# Fitting an antibody to a bacterial translation elongation factor-like protein

How can one binding surface cover greasy side chains while satisfying the charged and polar groups beside them? This site on a bacterial translation elongation factor-like protein poses that problem: its strands display valines and a phenylalanine, and nearby loops carry arginines and a histidine. Every structure here is modelled, and every gain or loss is a computed estimate, not a measurement.

Target sequence: MGRVVAFFRIPVVAVIKVARGARLKTGDAIRIKGHTTDLKLTVSSLQVNHQSVPEAGPRDEVGLKVPSRARRGDRVYLPPA

Starting antibody Fv: VH: EVQLVESGGGLIQPGGSLRLSCAASGLTISDNYMHWVRQAPGKGLEWVSVLSTKGKTNYADSVKGRFTISRNNSKNTLYLQMNSLRAEDTAIYYCARQSYTLLASWGQGTLVTVSS VL: DIQMTQSPSSVSASVGDRVTITCRASQGIGYELAWYQQKPGKAPQLLIYAANLLQSGVPPRFSGSGSGTDFTLTITSLQPEDFASYYCQQMDDNLIMTFGGGTKVEIK

Folding the sequences together gives this model.
């Protein structure tokens, strides 16, 4: 559903490029997984264009609070409903 | 829409004091890391100070001990108290809002001239 | 403190030219590097963040690259509205921000 394109250590935030045909909203359960990364979290806030939004759409670059480091290229998944 | 509007600049003699204000709309000052950045005429950008959401501050060495950053949450306004002003403090002073590790929103600036 | 060394300090170029600006950090900063554009008489505006991500509304002729200590901003086809000063910036763990010295791009 997306890929991590950046991580900032202060605040602890991953920037995610949302996939074509995908959406992401506050309250979603997601998993960020890569070679050194496996994070499960509930989306608490989203930023698009440096502004808080309740939802992000396809191809948006979205800032997302994460519990720890994510790396460029990590994949973002929604669990099955 | 986010707006940051600086005021309080002017002409002051060396050794004087001045307080700059930055009024915000479209954002809440206390929910954001806020910065002051200055630019001397014809020169580059120089970071001055930060105020975190929890009230932590830091200052450039050139202003430490002389400048104080603060806010008034009920007025949604950021301040820079500048004491013991020197000629080298002459600059346009910008307030700016941090996003990630960068400054995503800037005010228009207010000019401070320190001259005899 | 981390020093940011930016070059060149100025460049004179024609419309359509490729312009390259470099920024070097005194120690490794990963890719947490921003670029700003400042037009005369105006406040700086964010251009690129995380070294290579374009701010919303920035034309694709702008690009950024680099990580660690060496970073580059490229304008692939200079336009009249690109006449401005450009600055790189980083923030350290103590919330201290450092800017490069700036590059003035002048249209020949």
């Amino acid at each position: 559903m997306g890929r991590v394109v950046a991580f900032f250590r202060i605040p602890v935030v991953a920037v995610i490029k949302v996939a074509r045909g995908a959406r992401l909203k506050t309250g979603d359960a997601i998993r960020i997984k890569g070679h050194t990364t496996d994070l499960k979290l509930t989306v608490s806030s989203l930023q698009v264009n440096h502004q808080s939004v309740p939802e992000a759409g396809p191809r948006d670059e979205v800032g997302l609070k994460v519990p720890s480091r994510a790396r460029r290229g990590d994949r973002v998944y929604l669990p099955p409903a | 829409e986010v707006q940051l509007v600086e005021s309080g600049g002017g002409l002051i003699q060396p050794g004087g004091s001045l307080r700059l204000s930055c009024a915000a709309s479209g954002l809440t000052i206390s929910d954001n890391y806020m910065h002051w950045v200055r630019q001397a005429p014809g020169k580059g950008l120089e970071w001055v100070s930060v105020l975190s959401t929890k009230g932590k501050t830091n200052y450039a060495d050139s202003v430490k001990g002389r400048f104080t950053i603060s806010r008034n949450n009920s007025k949604n306004t950021l301040y820079l108290q500048m004491n013991s002003l020197r000629a080298e403090d002459t600059a346009i002073y910008y307030c700016a809002r941090q996003s990630y590790t960068l400054l995503a929103s800037w005010g228009q600036g207010t000019l401070v001239t320190v001259s005899s | 403190d981390i020093q940011m060394t930016q070059s060149p300090s100025s460049v004179s170029a024609s419309v359509g030219d490729r312009v390259t600006i470099t920024c070097r950090a005194s120690q490794g900063i990963g890719y947490e590097l921003a670029w700003y554009q400042q037009k005369p008489g105006k406040a700086p505006q964010l251009l690129i963040y995380a070294a290579n991500l374009l701010q919303s509304g920035v034309p694709p002729r702008f690009s950024g690259s680099g990580s660690g200590t060496d970073f580059t901003l490229t304008i692939t086809s200079l336009q009249p509205e690109d006449f401005a000063s450009y600055y790189c910036q980083q923030m350290d763990d103590n919330l201290i921000m450092t800017f490069g010295g700036g590059t003035k791009v002048e249209i020949k």

Antibody residues are marked HC (heavy chain) or LC (light chain), and unmarked residues belong to the target. Numbering runs sequentially along each chain. Each variant is compared with the working design, the best so far, which changes only when substitutions are kept.

## Around Phe8 and the Arg9 loop

Do serine in place of HC Thr101 and proline in place of LC Glu32 enhance affinity, reduce it or leave it alone? They are predicted to reduce it sharply. Both original residues rest on Phe8, and LC Glu32, in CDR-L1, also bonds to Arg9's backbone and charged tip. Proline cannot make those bonds and serine offers less surface, but the variant has no reliable pose to examine.

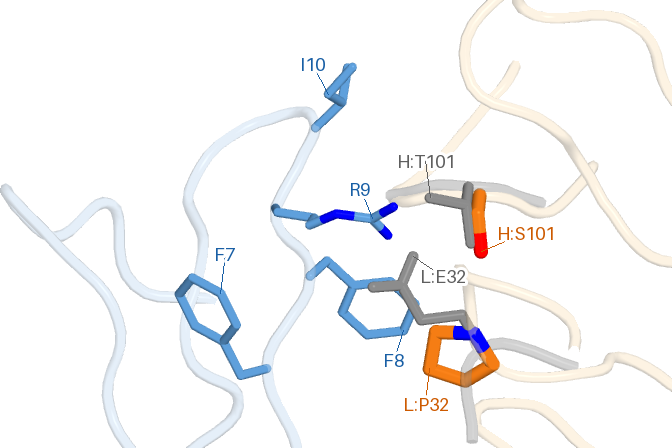
Proline replaces LC Glu32 and serine HC Thr101 near Phe8 and Arg9, with old side chains gray, new ones orange and target residues blue. Throughout, dashed lines are the polar contacts of just the one model drawn; a bond that most other predictions lack is treated as absent in the text.

What happens to binding with glutamate in place of LC Tyr31 and aspartate in place of LC Met91? It probably deteriorates badly. The tyrosine lies against Ala6 and Arg72 and hydrogen-bonds to Phe7's backbone, while the CDR-L3 methionine covers Ile10. The new complex is too uncertain to interpret, though a charge would plausibly suit Ile10 poorly.

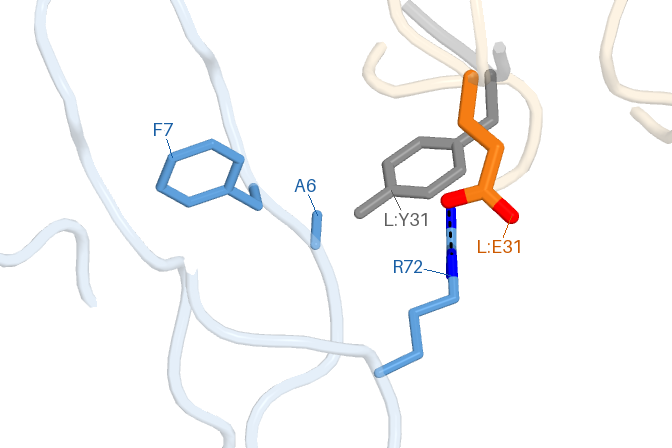
Glutamate replaces LC Tyr31 near Ala6, Phe7 and Arg72.

Where does affinity go with phenylalanine in place of LC Met91 and threonine in place of LC Asp93? Predicted affinity falls. The ring fails to keep methionine's hold on Ile10. Threonine leans on Arg9 and Ile10 but gives up aspartate's salt bridge to Arg9, and LC Glu32 loses its backbone bond there. New packing by HC Tyr33 and HC Leu102 apparently does not compensate.

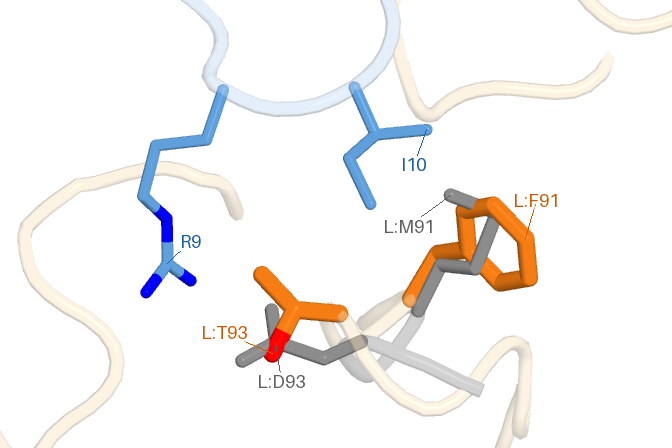
Threonine replaces LC Asp93 and phenylalanine LC Met91 beside Arg9 and Ile10.

Which way do leucine in place of HC Tyr100 and arginine in place of LC Asp93 shift affinity? Likely downward. The CDR-H3 tyrosine spans Phe8, Val13, Val15, His50 and Gly63, hydrogen-bonding to Gly63's backbone. The smaller leucine reaches only Phe8 and Val13. Arginine meets Ile10 but brings positive charge near Arg9, so either substitution could contribute.

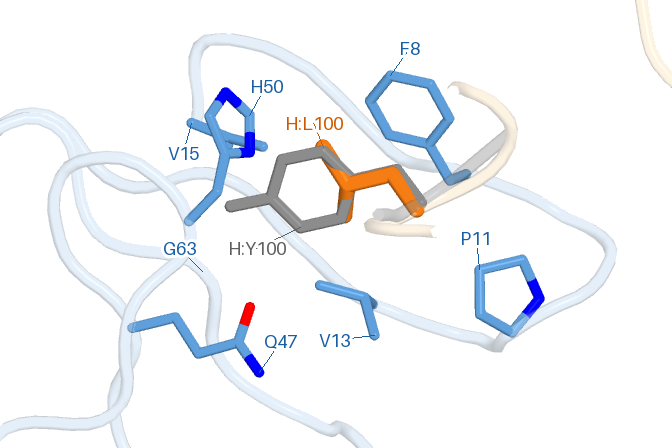
Leucine replaces HC Tyr100 among Phe8, Val13, Val15, His50 and Gly63.

## Beside Arg72 and Val5

Do phenylalanine in place of HC Gln98 and glutamine in place of LC Tyr31 cost us anything? Yes, some predicted binding is lost. Neither residue at HC 98 engages the target steadily. The new glutamine hydrogen-bonds and packs against Arg72 but abandons Ala6 and Phe7, and HC Tyr100 slips off Val15. A neutral bond may be too little in return.

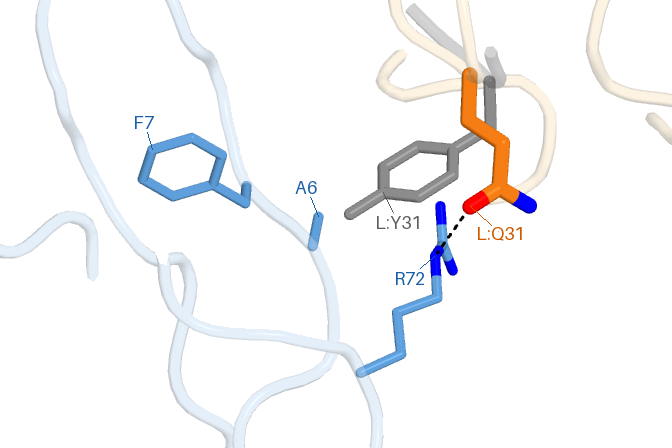
Glutamine replaces LC Tyr31 near Ala6, Phe7 and Arg72.

Do aspartate in place of LC Gly30 and arginine in place of LC Asn52 strengthen or weaken the complex? They strengthen it in the model, and both are kept. Aspartate grazes Arg69, where glycine made no lasting contact. In CDR-L2, arginine trades asparagine's hydrogen bond with Arg72 for one with Val5's backbone. That reach may help, although it brings like charge near Arg72 and LC Ala50 loses its bond to that residue.

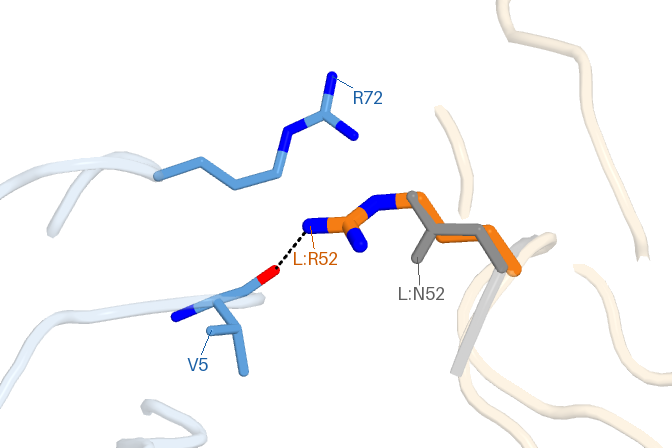
Arginine replaces LC Asn52 near Val5 and Arg72.

How should we classify serine in place of LC Leu53 with asparagine in place of LC Leu54? As strongly affinity-reducing, by prediction. Serine gives up leucine's packing on Val5 and only brushes Glu61, while asparagine loses a faint Glu61 contact. LC Ala50 also leaves Phe8, and LC Gln55 loses its bond to Asn49, suggesting a loosened CDR-L2.

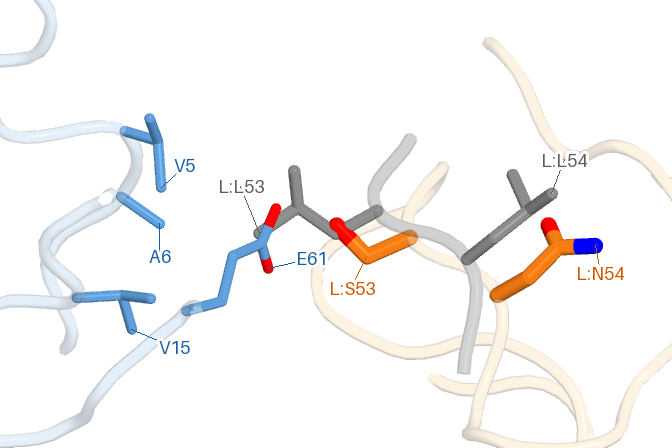
Serine replaces LC Leu53 and asparagine LC Leu54 near Val5 and Glu61.

What becomes of binding with aspartate in place of LC Tyr31 and serine in place of LC Arg52? It probably worsens greatly. No dependable pose emerges. Both replacements are short, and may be unable to make up for tyrosine's contacts around Arg72 or arginine's bond to Val5.

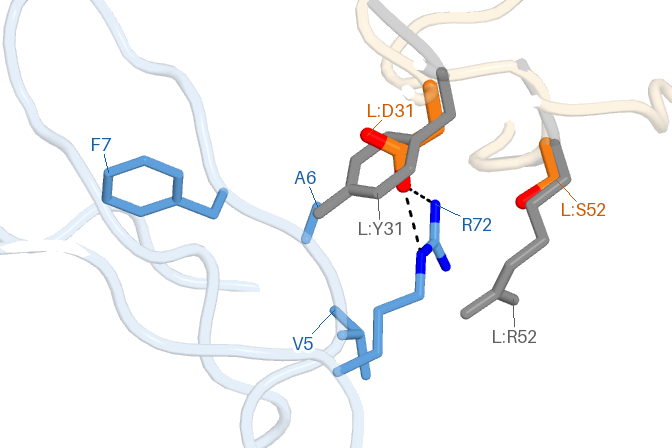
Aspartate replaces LC Tyr31 and serine LC Arg52 near Val5, Ala6, Phe7 and Arg72.

## Around His50 and the strand surface

What happens to affinity with arginine in place of LC Tyr49? Predicted affinity falls steeply. This framework tyrosine lies against His50 and hydrogen-bonds to Glu61. Arginine could in principle pair with Glu61, yet the model finds no convincing complex, suggesting that the ring's shape matters here.

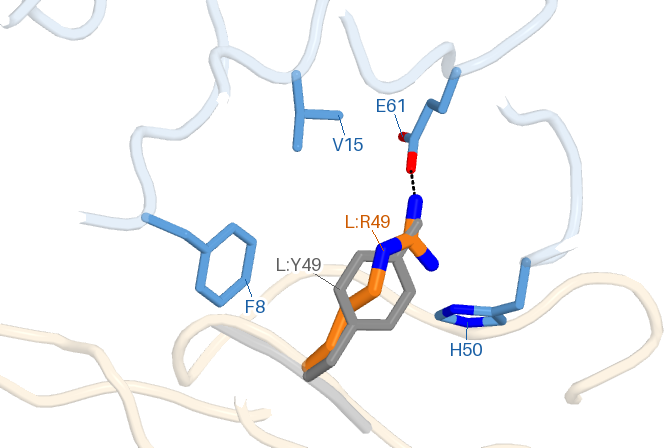
Arginine replaces LC Tyr49 near His50 and Glu61.

In which direction do glutamine in place of HC Arg97 and tyrosine in place of HC Leu102 move affinity? Likely far downward. The arginine hydrogen-bonds to His50's backbone, and the leucine only skims that residue. Shorter reach or extra bulk might unsettle CDR-H3, but the uncertain pose cannot distinguish them.

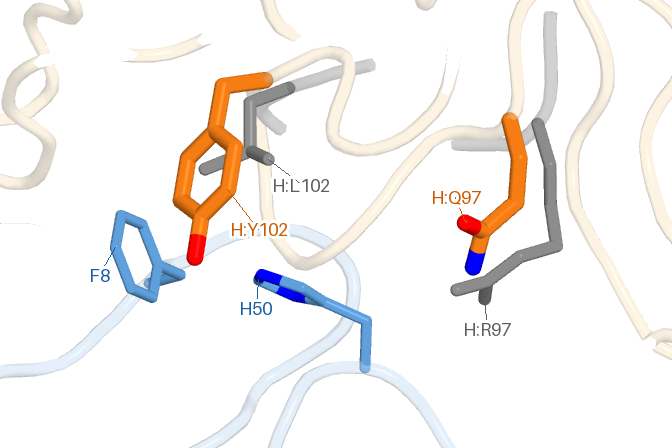
Glutamine replaces HC Arg97 and tyrosine HC Leu102 near Phe8 and His50.

Is there a price for lysine in place of HC Tyr100 and methionine in place of LC Glu32? Yes, a heavy predicted loss of binding. The variant cannot be placed with confidence. Lysine offers charge where the ring covered a largely nonpolar surface, and methionine lacks the carboxylate suited to the Arg9 loop.

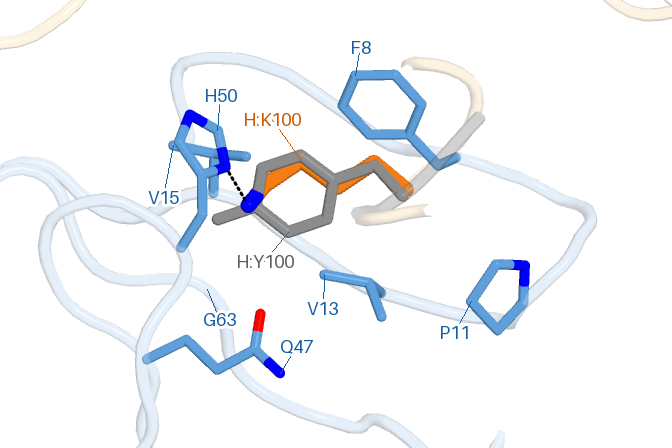
Lysine replaces HC Tyr100 near Phe8, Val13, Val15, His50 and Gly63.

## Between Arg72 and Phe8

Does glutamate in place of LC Tyr31, on its own, strengthen or weaken the complex? It is predicted to strengthen it, and is kept. A salt bridge to Arg72 replaces the ring's contacts, while LC Arg52 settles against Arg72 and LC Glu32 against Arg9. These gains apparently outweigh HC Tyr100 leaving Val15. The earlier loss with this glutamate may reflect the accompanying aspartate at LC 91, or the absence of LC Asp30 and LC Arg52.

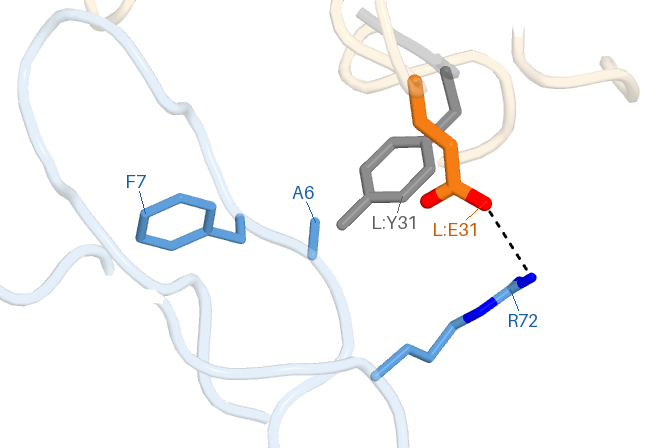
Glutamate replaces LC Tyr31 near Ala6, Phe7 and Arg72.

Is aspartate in place of LC Arg52 enhancing, reducing or neutral? Strongly affinity-reducing, in the model. Aspartate forms a salt bridge with Arg72, but LC Glu31 loses its own, and the Val5 backbone bond disappears. The acids may compete for one partner, and contacts regained at Val15, Arg9 and Arg72 do not rescue the variant.

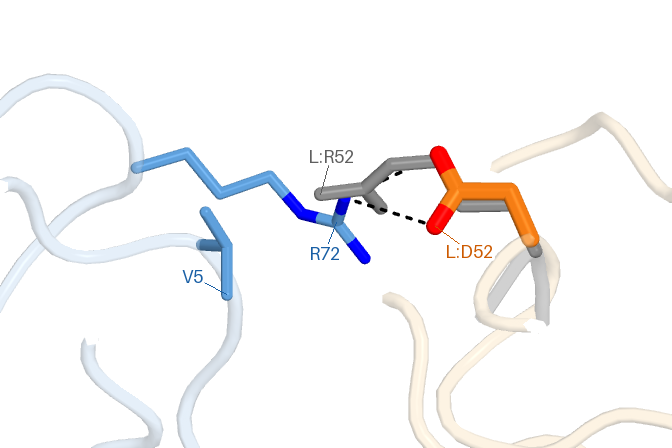
Aspartate replaces LC Arg52 near Val5 and Arg72.

How does binding respond to isoleucine in place of HC Leu102? It probably deteriorates. Leucine lightly touches Phe8 and His50, and isoleucine only His50. Yet HC Tyr100 recovers Val15 and LC Glu32 forms a salt bridge with Arg9, so the contacts do not explain the decline.

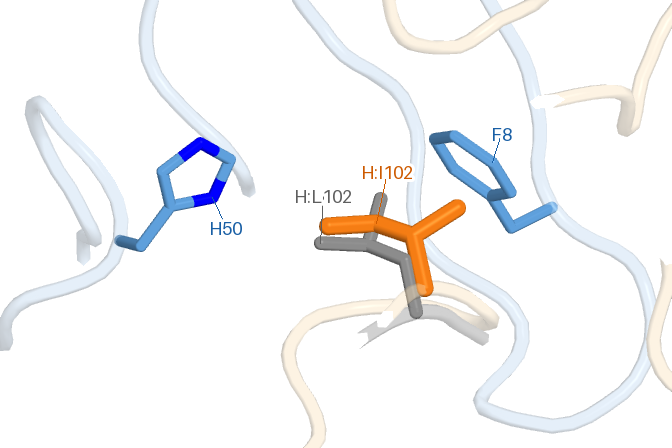
Isoleucine replaces HC Leu102 beside Phe8 and His50.

What does affinity do with arginine in place of HC Leu102 and glutamate in place of LC Arg52? Its predicted value plunges, and no trustworthy pose remains. One substitution puts charge beside Phe8 and His50. The other removes the arginine that bonds to Val5 and may set up a rival to LC Glu31.

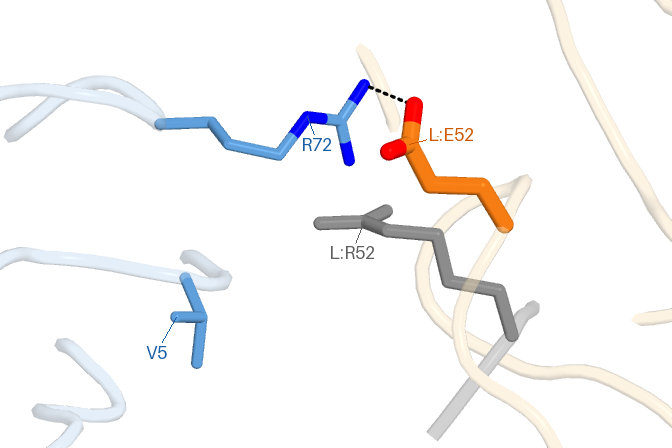
Glutamate replaces LC Arg52 near Val5 and Arg72.

## Along Ile10 and Phe8

Which way does affinity shift with asparagine in place of HC Tyr33 and lysine in place of LC Asp93? Likely upward, and both are kept. HC 33, in CDR-H1, has no steady contact before or after. Lysine surrenders the Arg9 salt bridge and just grazes Ile10. However, LC Glu32 now pairs with Arg9 and bonds to Ile10's backbone, and LC Tyr49 reaches Phe8, so the benefit may be indirect.

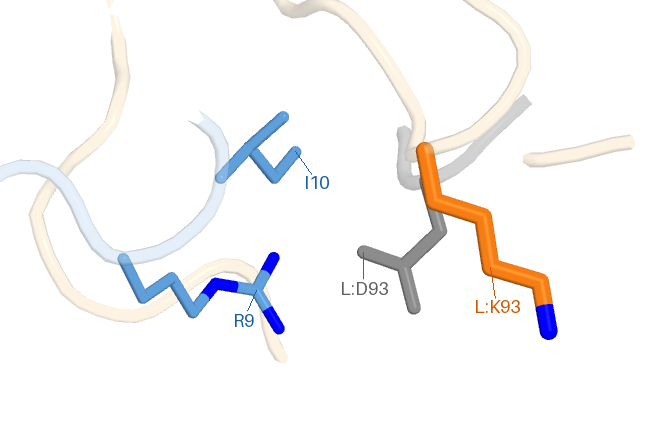
Lysine replaces LC Asp93 beside Arg9 and Ile10.

Do tryptophan in place of HC Tyr100 and glutamine in place of LC Arg52 cost any binding? Yes, the model predicts a loss. Tryptophan extends the packing to Val15 and Gln47, but bonds to Gln47 instead of Gly63's backbone. Glutamine keeps the Val5 bond yet leaves Arg72, and LC Glu31 loses its salt bridge. Broader coverage apparently cannot offset those losses.

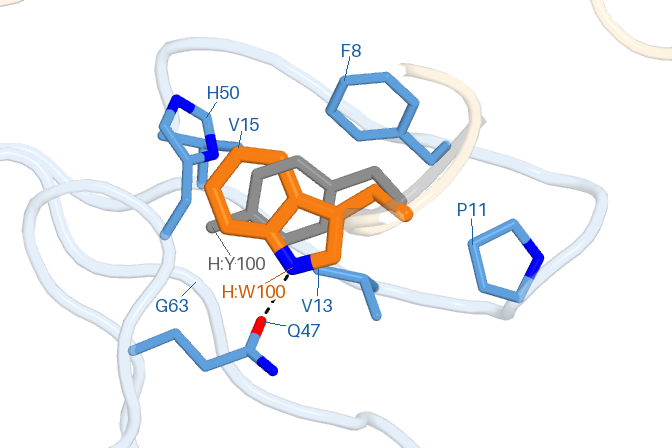
Tryptophan replaces HC Tyr100 among Phe8, Val13, Val15, Gln47, His50 and Gly63.

Is the complex stronger or weaker with leucine in place of HC Ile29 and glutamate in place of LC Met91? Weaker, by prediction. HC 29 makes no stable contact either way, and glutamate, like methionine here, only brushes Ile10. HC Thr101 gains Ile10 while LC Tyr49 loses Phe8. Charge beside a nonpolar residue may be unhelpful, but the contacts leave the cause open.

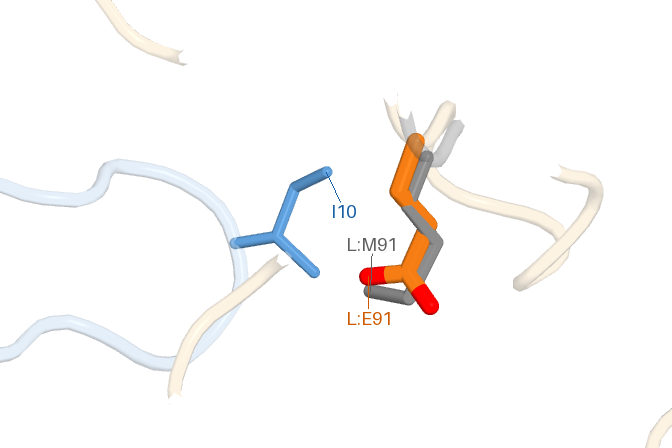
Glutamate replaces LC Met91 beside Ile10.

## What the target wants from a binder

The best design carries HC Asn33 and LC Asp30, Glu31, Arg52 and Lys93. Its modelled interface is confident, and its predicted binding is far better than the starting antibody's.

Best design: VH: EVQLVESGGGLIQPGGSLRLSCAASGLTISDNNMHWVRQAPGKGLEWVSVLSTKGKTNYADSVKGRFTISRNNSKNTLYLQMNSLRAEDTAIYYCARQSYTLLASWGQGTLVTVSS VL: DIQMTQSPSSVSASVGDRVTITCRASQGIDEELAWYQQKPGKAPQLLIYAARLLQSGVPPRFSGSGSGTDFTLTITSLQPEDFASYYCQQMDKNLIMTFGGGTKVEIK

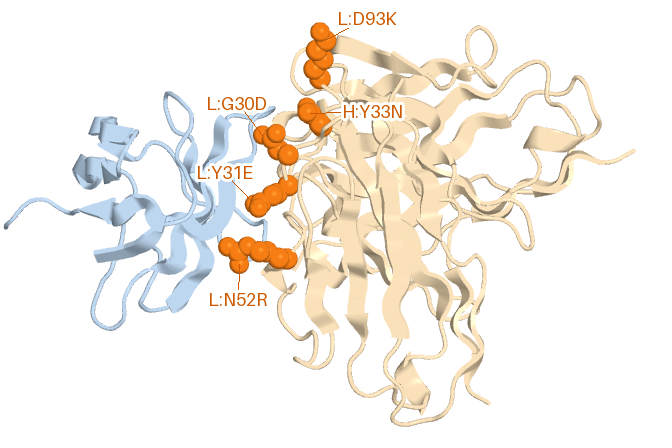
The final complex shows the target in pale blue and the binder in pale orange, with side chains that differ from the start as orange spheres.

The predictions favor tyrosines at the core: HC Tyr100 across Phe8 and Val13, bonding to Gly63, and LC Tyr49 against Phe8 and His50, bonding to Glu61. HC Arg97, HC Ser99 and LC Gln55 supply hydrogen bonds to His50, while LC Leu53 and HC Thr101 give nonpolar cover to Val5 and Phe8.

They also favor an acidic CDR-L1, with LC Asp30 meeting Arg69, LC Glu31 meeting Arg72 and LC Glu32 meeting Arg9. Beside it, they prefer arginine at LC 52, which reaches Val5's backbone and packs against Arg72 despite the like charge.

The modelled results discourage acids at LC 52 and LC 91, positive charge in place of either core tyrosine, and replacing HC Leu102, though many of these substitutions were tested only in pairs. Judge each new salt bridge together with what its neighbors gain or lose.